Nanobody designs against a MarR-type helix-turn-helix protein

The target was an HTH marR-type domain-containing protein from Hyphomicrobiales, possibly a single domain of it.

Target sequence: MIELLFFAYRDFVADPDRILAEYGFGRAHHRVLHFVDRHPGLTIAELLDILRITKQSLNRVLKELIEQGYIAQRTGTSDRRHRLLTCTPKGRQLAQRLAGVQGRRVRRALAEMGPSLREPASRFLLAMIEPEERAAVSRLIAGGEPTAEIPAGNGACP

Starting nanobody, numbered sequentially along the chain: QVQLVESGGGSVQAGGSLRLSCAASGNTLSLYSMGWFRQGPGKEREGVASIRLWNGYTYYTDSVKGRFTISQDNAKNTIYLQMNSLKPEDTAMYFCAGASESSFDFLELSAYVYWGRGTQVTVSS

Folding the sequences together gives this model.
Amino acid sequence: MIELLFFAYRDFVADPDRILAEYGFGRAHHRVLHFVDRHPGLTIAELLDILRITKQSLNRVLKELIEQGYIAQRTGTSDRRHRLLTCTPKGRQLAQRLAGVQGRRVRRALAEMGPSLREPASRFLLAMIEPEERAAVSRLIAGGEPTAEIPAGNGACP
Amino acid sequence: QVQLVESGGGSVQAGGSLRLSCAASGNTLSLYSMGWFRQGPGKEREGVASIRLWNGYTYYTDSVKGRFTISQDNAKNTIYLQMNSLKPEDTAMYFCAGASESSFDFLELSAYVYWGRGTQVTVSS
């Protein structure tokens, strides 16, 4: 199981890595793009909480994405102290392309397993998360903008 | 399907305090945010305070900052609005609201799809 997780993760990230190389971006850029695209209006503090990286690392990646026109930062309408993040159309296009290649791999794997194993597979992944984080993660995943990551109604889905 | 039930409204003198409660039931894990909105006589419904349930991040309209506090009790699927230093202009019907998706603006009315029946707050001079 430990080595299966290693090899599955290796291949899961290899797909988007090839796309990211075209832009001079790495996995940290991908993760920022993914969550900002999924959750328009995230604050920097919230993004730090999701990614569990240093503020210095996030600031470097975010600066690059803002300067190159993938992410915009703006002030909230009623509270100018909040700095809110959103993807630009250019950023959304890249984020959706990256999610698309990862979604295709997930759909292929689920199709090989059969329709009854989708929910058990999700339960397994949730069980790998720290118990005290599971409620927060589940709420975060349930919210946000749809992605191509896991499309509904593909084949024998229940 | 999520049901929201407010309580704690009433009448109070200016400068007083009230605490509103909103209990959520049904598919509550689908909720991303909850908030309080209010509608005064002859006025449009406006946002007061909201909270993102996954991380507890709060947001307030300017007119209530420092006086009102939104909080959550996730074990009870309940949010609260502690209202201190109440003013006659705070008189309104207060509605609990819920959103199932993230929103660019924390108090954007159109982002909230679940609504309670409201609880009246009246502040006399």

All structures and binding effects here came from computation, and none from measurement.

With Y59H, in the binder's CDR2, predicted association with the target seemed to hold. Neither the tyrosine nor the smaller, more polar histidine gave a reliably placed complex, so there were no contacts to interpret. The starting sequence remained the current lead.

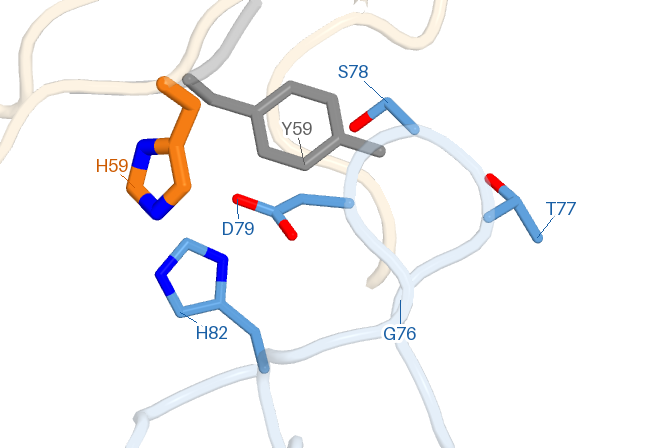
Y59H near target Ser78, Asp79 and His82, with the old side chain gray, the new one orange and target residues blue. Only one of the repeated predictions is pictured each time, with dashes for its possible hydrogen bonds; the text goes by what most predictions agree on, which may be fewer bonds.

The computed effect of E101R, in CDR3, was strongly favorable. The previously unplaced nanobody now docked, with Arg101 against Gly143 and Pro146 in a target loop. That loop also carries Glu145, so a long, positive side chain plausibly suited it better than an acid. This design became the current lead.

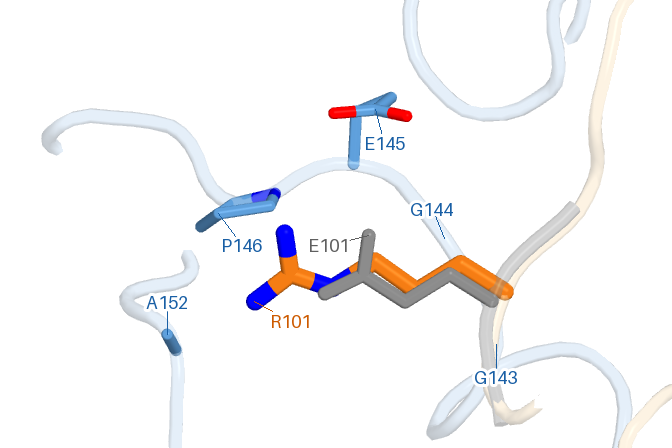
E101R beside target Gly143, Glu145 and Pro146.

In the CDR3 variant S102Y/S103D/F104K, predicted recognition was poorer than in the current lead. Ser102 had rested on target His39 and made a backbone hydrogen bond to Gly143, whereas the bulky tyrosine only grazed Pro40 and Gly41. Phe104 had covered target Arg74, Leu84 and Thr86, while lysine merely brushed the similarly charged Arg74. Asp103 gained contact with Pro40 and a backbone hydrogen bond to Arg74, but binder Leu31 lost its bond to Arg139 and Arg101 left Pro146. The mutations were dropped.

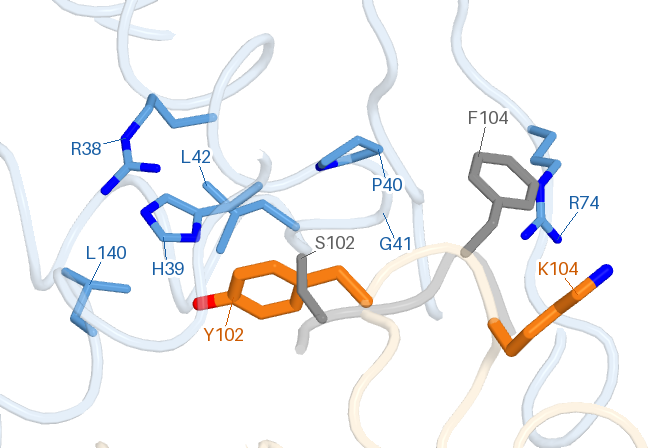
S102Y and F104K with target His39, Pro40, Gly41 and Arg74.

According to the prediction, L29S/F104M bound better than the current lead. Met104 kept the phenylalanine's contacts on the target strands and also reached Pro40 and Leu85, while binder Ser102 gained a hydrogen bond to the Pro40 backbone. Position 29, in CDR1, only skimmed target Arg139 as either residue. The flexible, nonpolar methionine seemed the likelier cause, though it was not tested alone. Both mutations were carried forward.

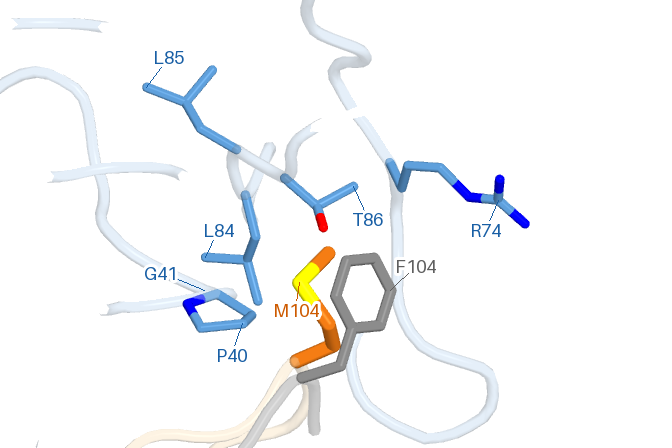
F104M among target Pro40, Arg74, Leu84, Leu85 and Thr86.

With M104F/D105G, modelled association seemed to deteriorate. The rigid ring touched target Gly41 but gave up Pro40 and Leu85. Next to it in CDR3, Asp105 had hydrogen-bonded to target Ser78, which glycine no longer did. Binder Glu108 gained a hydrogen bond to Thr77, but the current lead stood.

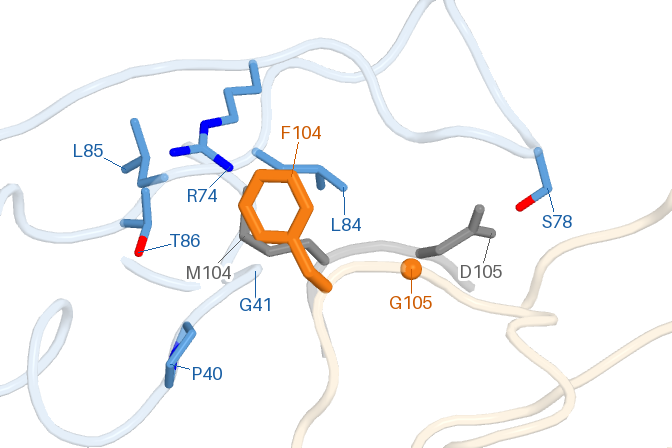
M104F and D105G with target Pro40, Arg74, Ser78 and Leu85.

The predicted effect of Y57N/D105Q was unfavorable. In CDR2, Tyr57 had lain against Glu46 on a target helix, and asparagine traded that broad contact for a hydrogen bond. Gln105 found no lasting partner in place of Ser78. Binder Arg101 also slipped off Gly143, and Met104 exchanged Leu85 for Gly41. Lost packing may have outweighed the new bond, and neither mutation was kept.

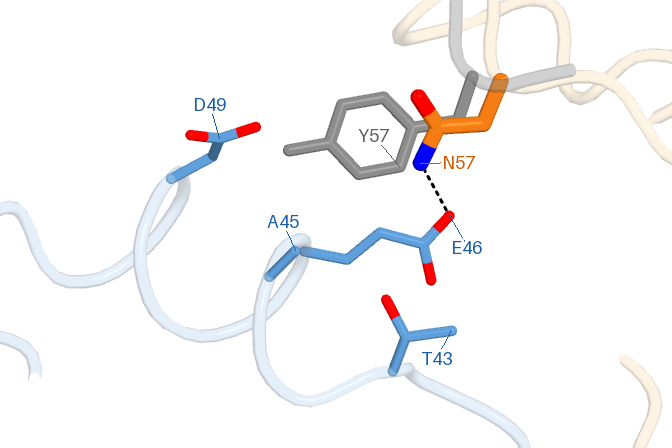
Y57N beside target Ala45, Glu46 and Asp49.

In the R101E/M104I variant, computed recognition was far poorer than in the current lead. Arg101 had lain along target Gly143, Glu145 and Pro146, whereas glutamate put a negative charge near Glu145. The shorter, branched Ile104 made a backbone hydrogen bond to Arg74 but lost Pro40, Leu84 and Leu85, and binder Phe106 also left Leu84. Repulsion and thinner packing could both have contributed, and the design was set aside.

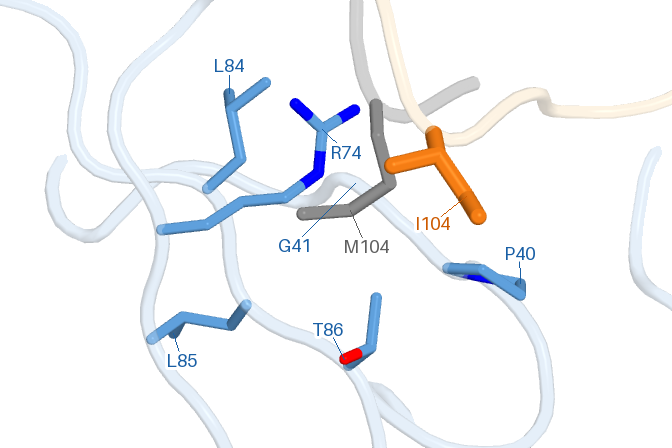
M104I with target Pro40, Arg74, Leu84, Leu85 and Thr86.

The CDR3 variant R101L/F106L/E108I was predicted to bind far worse than the current lead. It removed the arginine from the target's Pro146 loop, the phenylalanine from His82 and Leu84, and a glutamate that had only grazed Thr77. No dependable complex emerged. This fitted a preference for arginine at 101 beyond simply avoiding an acid, although the other mutations clouded the inference. None was retained.

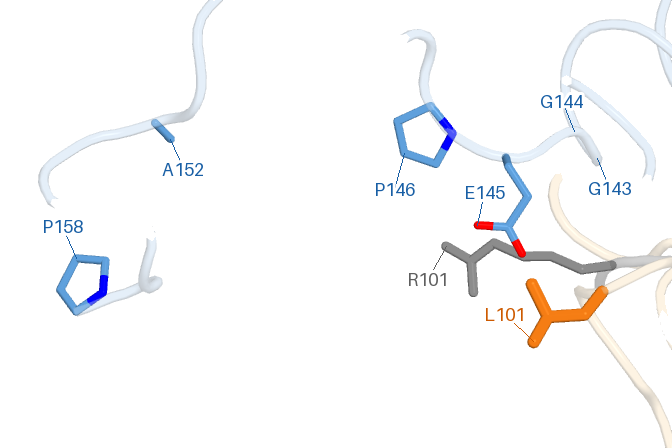
R101L near target Gly143, Glu145 and Pro146.

With R52Y/Y57G, both in CDR2, predicted association seemed to deteriorate sharply. Arg52 had formed a salt bridge with target Glu46 and a hydrogen bond to the Gly41 backbone, while Tyr57 leaned on Glu46. Without the positive charge and the ring at 57, the nanobody could not be placed reliably, suggesting that this pair helped anchor it. The current lead was unchanged.

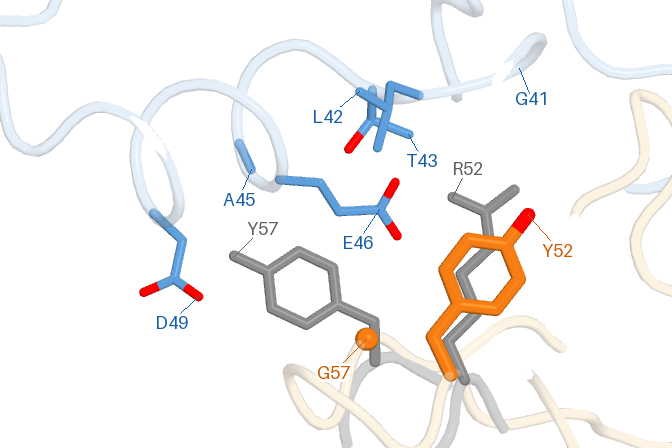
R52Y and Y57G near target Gly41, Glu46 and Asp49.

The modelled effect of S102T/D105S/F106L was unfavorable. Thr102 touched target His39 and Pro40 but lacked the serine's hydrogen bonds to Pro40 and Gly143, perhaps because its extra methyl group displaced the loop. Ser105 lost Ser78, while Leu106 preserved the contacts with His82 and Leu84. Binder Arg101 came away from Gly143 and Pro146, and Met104 from Pro40. The design was not taken further.

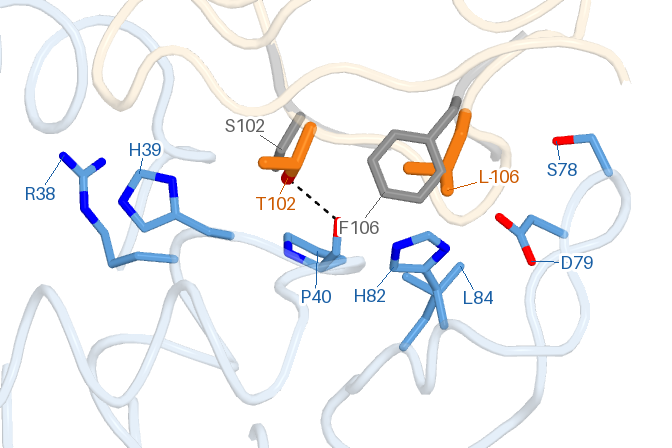
S102T and F106L with target His39, Pro40, His82 and Leu84.

In the N55I/Y59L/D105S variant, predicted recognition was much poorer than in the current lead. Asn55, in CDR2, had hydrogen-bonded to target Glu46, whereas isoleucine put a nonpolar group against the acidic Asp49. Leu59 kept Asp79 and added His82, and Ser105 again had no steady partner. Gains elsewhere included a salt bridge from binder Lys65 to Asp79, but Arg101, Ser102 and Met104 all lost contacts. These mixed changes singled out no cause, and the design was dropped.

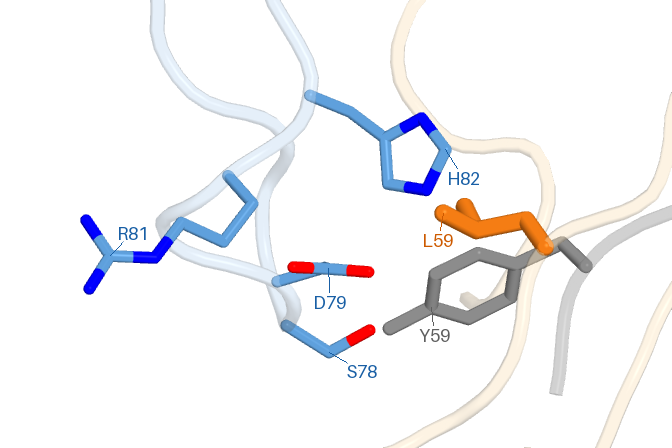
Y59L near target Asp79 and His82.

According to the prediction, S100T bound about as well as the current lead. Serine and threonine at this CDR3 position both only skirted target Ala142 and Gly143, so the added methyl group apparently had little to act on. Ser100 stayed.

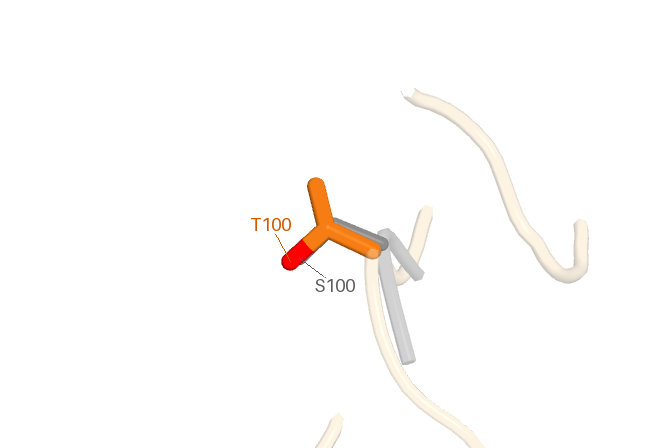
S100T, with no target residue close enough to be drawn.

With N55S/D105S/F106W, computed association seemed to improve. The small, polar Ser55 kept a hydrogen bond to target Glu46 and also nestled against it, and binder Ser103 gained a backbone hydrogen bond with Pro40. Ser105 gave up Ser78, showing that those bonds were dispensable in this setting. Trp106 stayed on Leu84 but lost His82, so its contacts showed no clear benefit from the larger ring. No mutation could be credited alone, and all three entered the current lead.

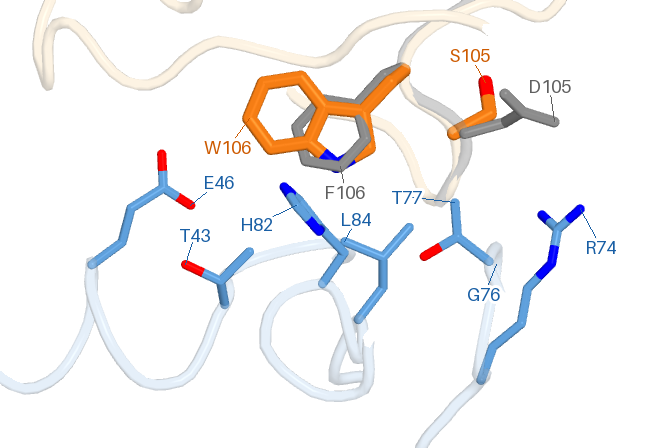
F106W and D105S with target Arg74, His82 and Leu84.

The predicted effect of S29L/R101E/M104I was strongly unfavorable. Leu29 remained peripheral, near target Arg139. Glu101 lost the arginine's contact with Pro146, and Ile104 retained only Thr86 from the methionine's patch. The backbone bond from binder Ser103 to Pro40 also disappeared. This echoed the earlier result with Glu101 and Ile104, again without separating them, and the current lead stood.

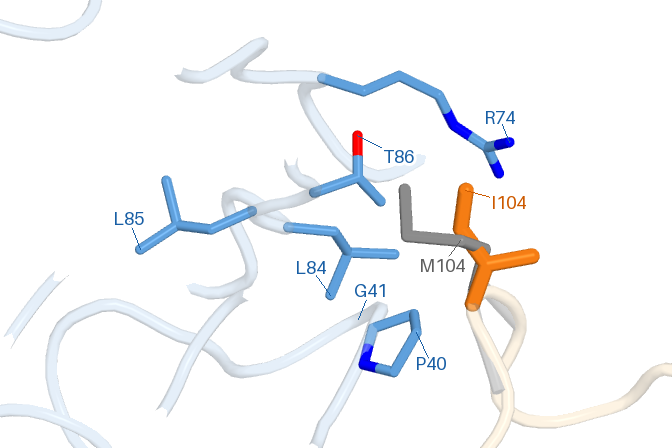
M104I beside target Pro40, Arg74, Leu84 and Thr86.

In the S29L/S55N/M104F variant, modelled recognition was far poorer than in the current lead. Leu29 again made only glancing contact. Asn55 kept the hydrogen bond to target Glu46 without the serine's close fit. Phe104 lost Pro40, Leu85 and the backbone bond to Arg74, and binder Ser103 no longer bonded to Pro40. Evidently Ser105 and Trp106 could not sustain the predicted gain with these residues reverted, and the design was discarded.

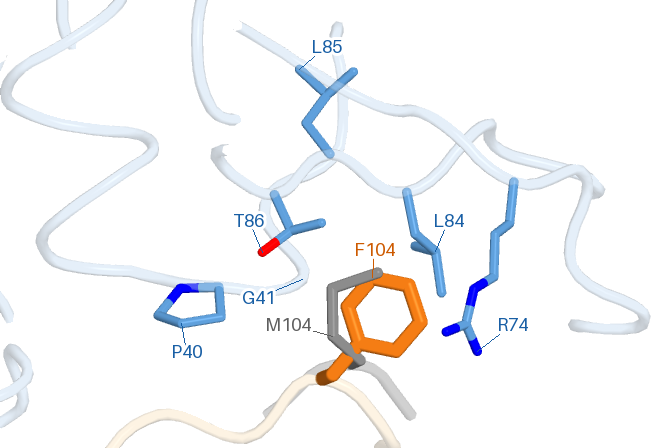
M104F among target Pro40, Gly41, Arg74 and Leu85.

The best design overall carried L29S, N55S, E101R, F104M, D105S and F106W. It was predicted to bind far better than the start, with a confidently modelled interface.

Final sequence: QVQLVESGGGSVQAGGSLRLSCAASGNTSSLYSMGWFRQGPGKEREGVASIRLWSGYTYYTDSVKGRFTISQDNAKNTIYLQMNSLKPEDTAMYFCAGASRSSMSWLELSAYVYWGRGTQVTVSS

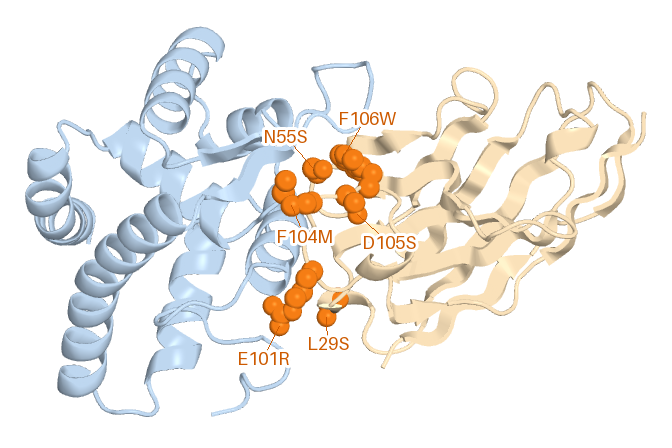
The final complex, with the target pale blue, the binder pale orange and side chains that differ from the start as orange spheres.

In CDR3, the predictions favored arginine at binder position 101, against the target's Pro146 loop, and this was the only gain traced to a single mutation. They also favored a small serine at 102 and a flexible methionine at 104, spanning target Pro40 and the strand residues Arg74, Leu84, Leu85 and Thr86. Backbone hydrogen bonds from positions 102 to 104 secured this stretch, and an aromatic residue at 106 rested on Leu84.

In CDR2, the predictions favored meeting the target's acidic Glu46 and Asp49 with a positive Arg52, a small polar Ser55 and a Tyr57 that both packed and hydrogen-bonded. Binder Trp54 covered target Leu42, Ile50, Ala136 and Leu140, while the CDR1 backbone at Thr28 and Leu31 bonded to Arg139, though these positions were never varied.

The choices to avoid, judged mostly from combined mutations, were glutamate or leucine at 101, larger residues at 102, lysine, isoleucine or phenylalanine at 104, isoleucine at 55, and removal of Arg52 or Tyr57.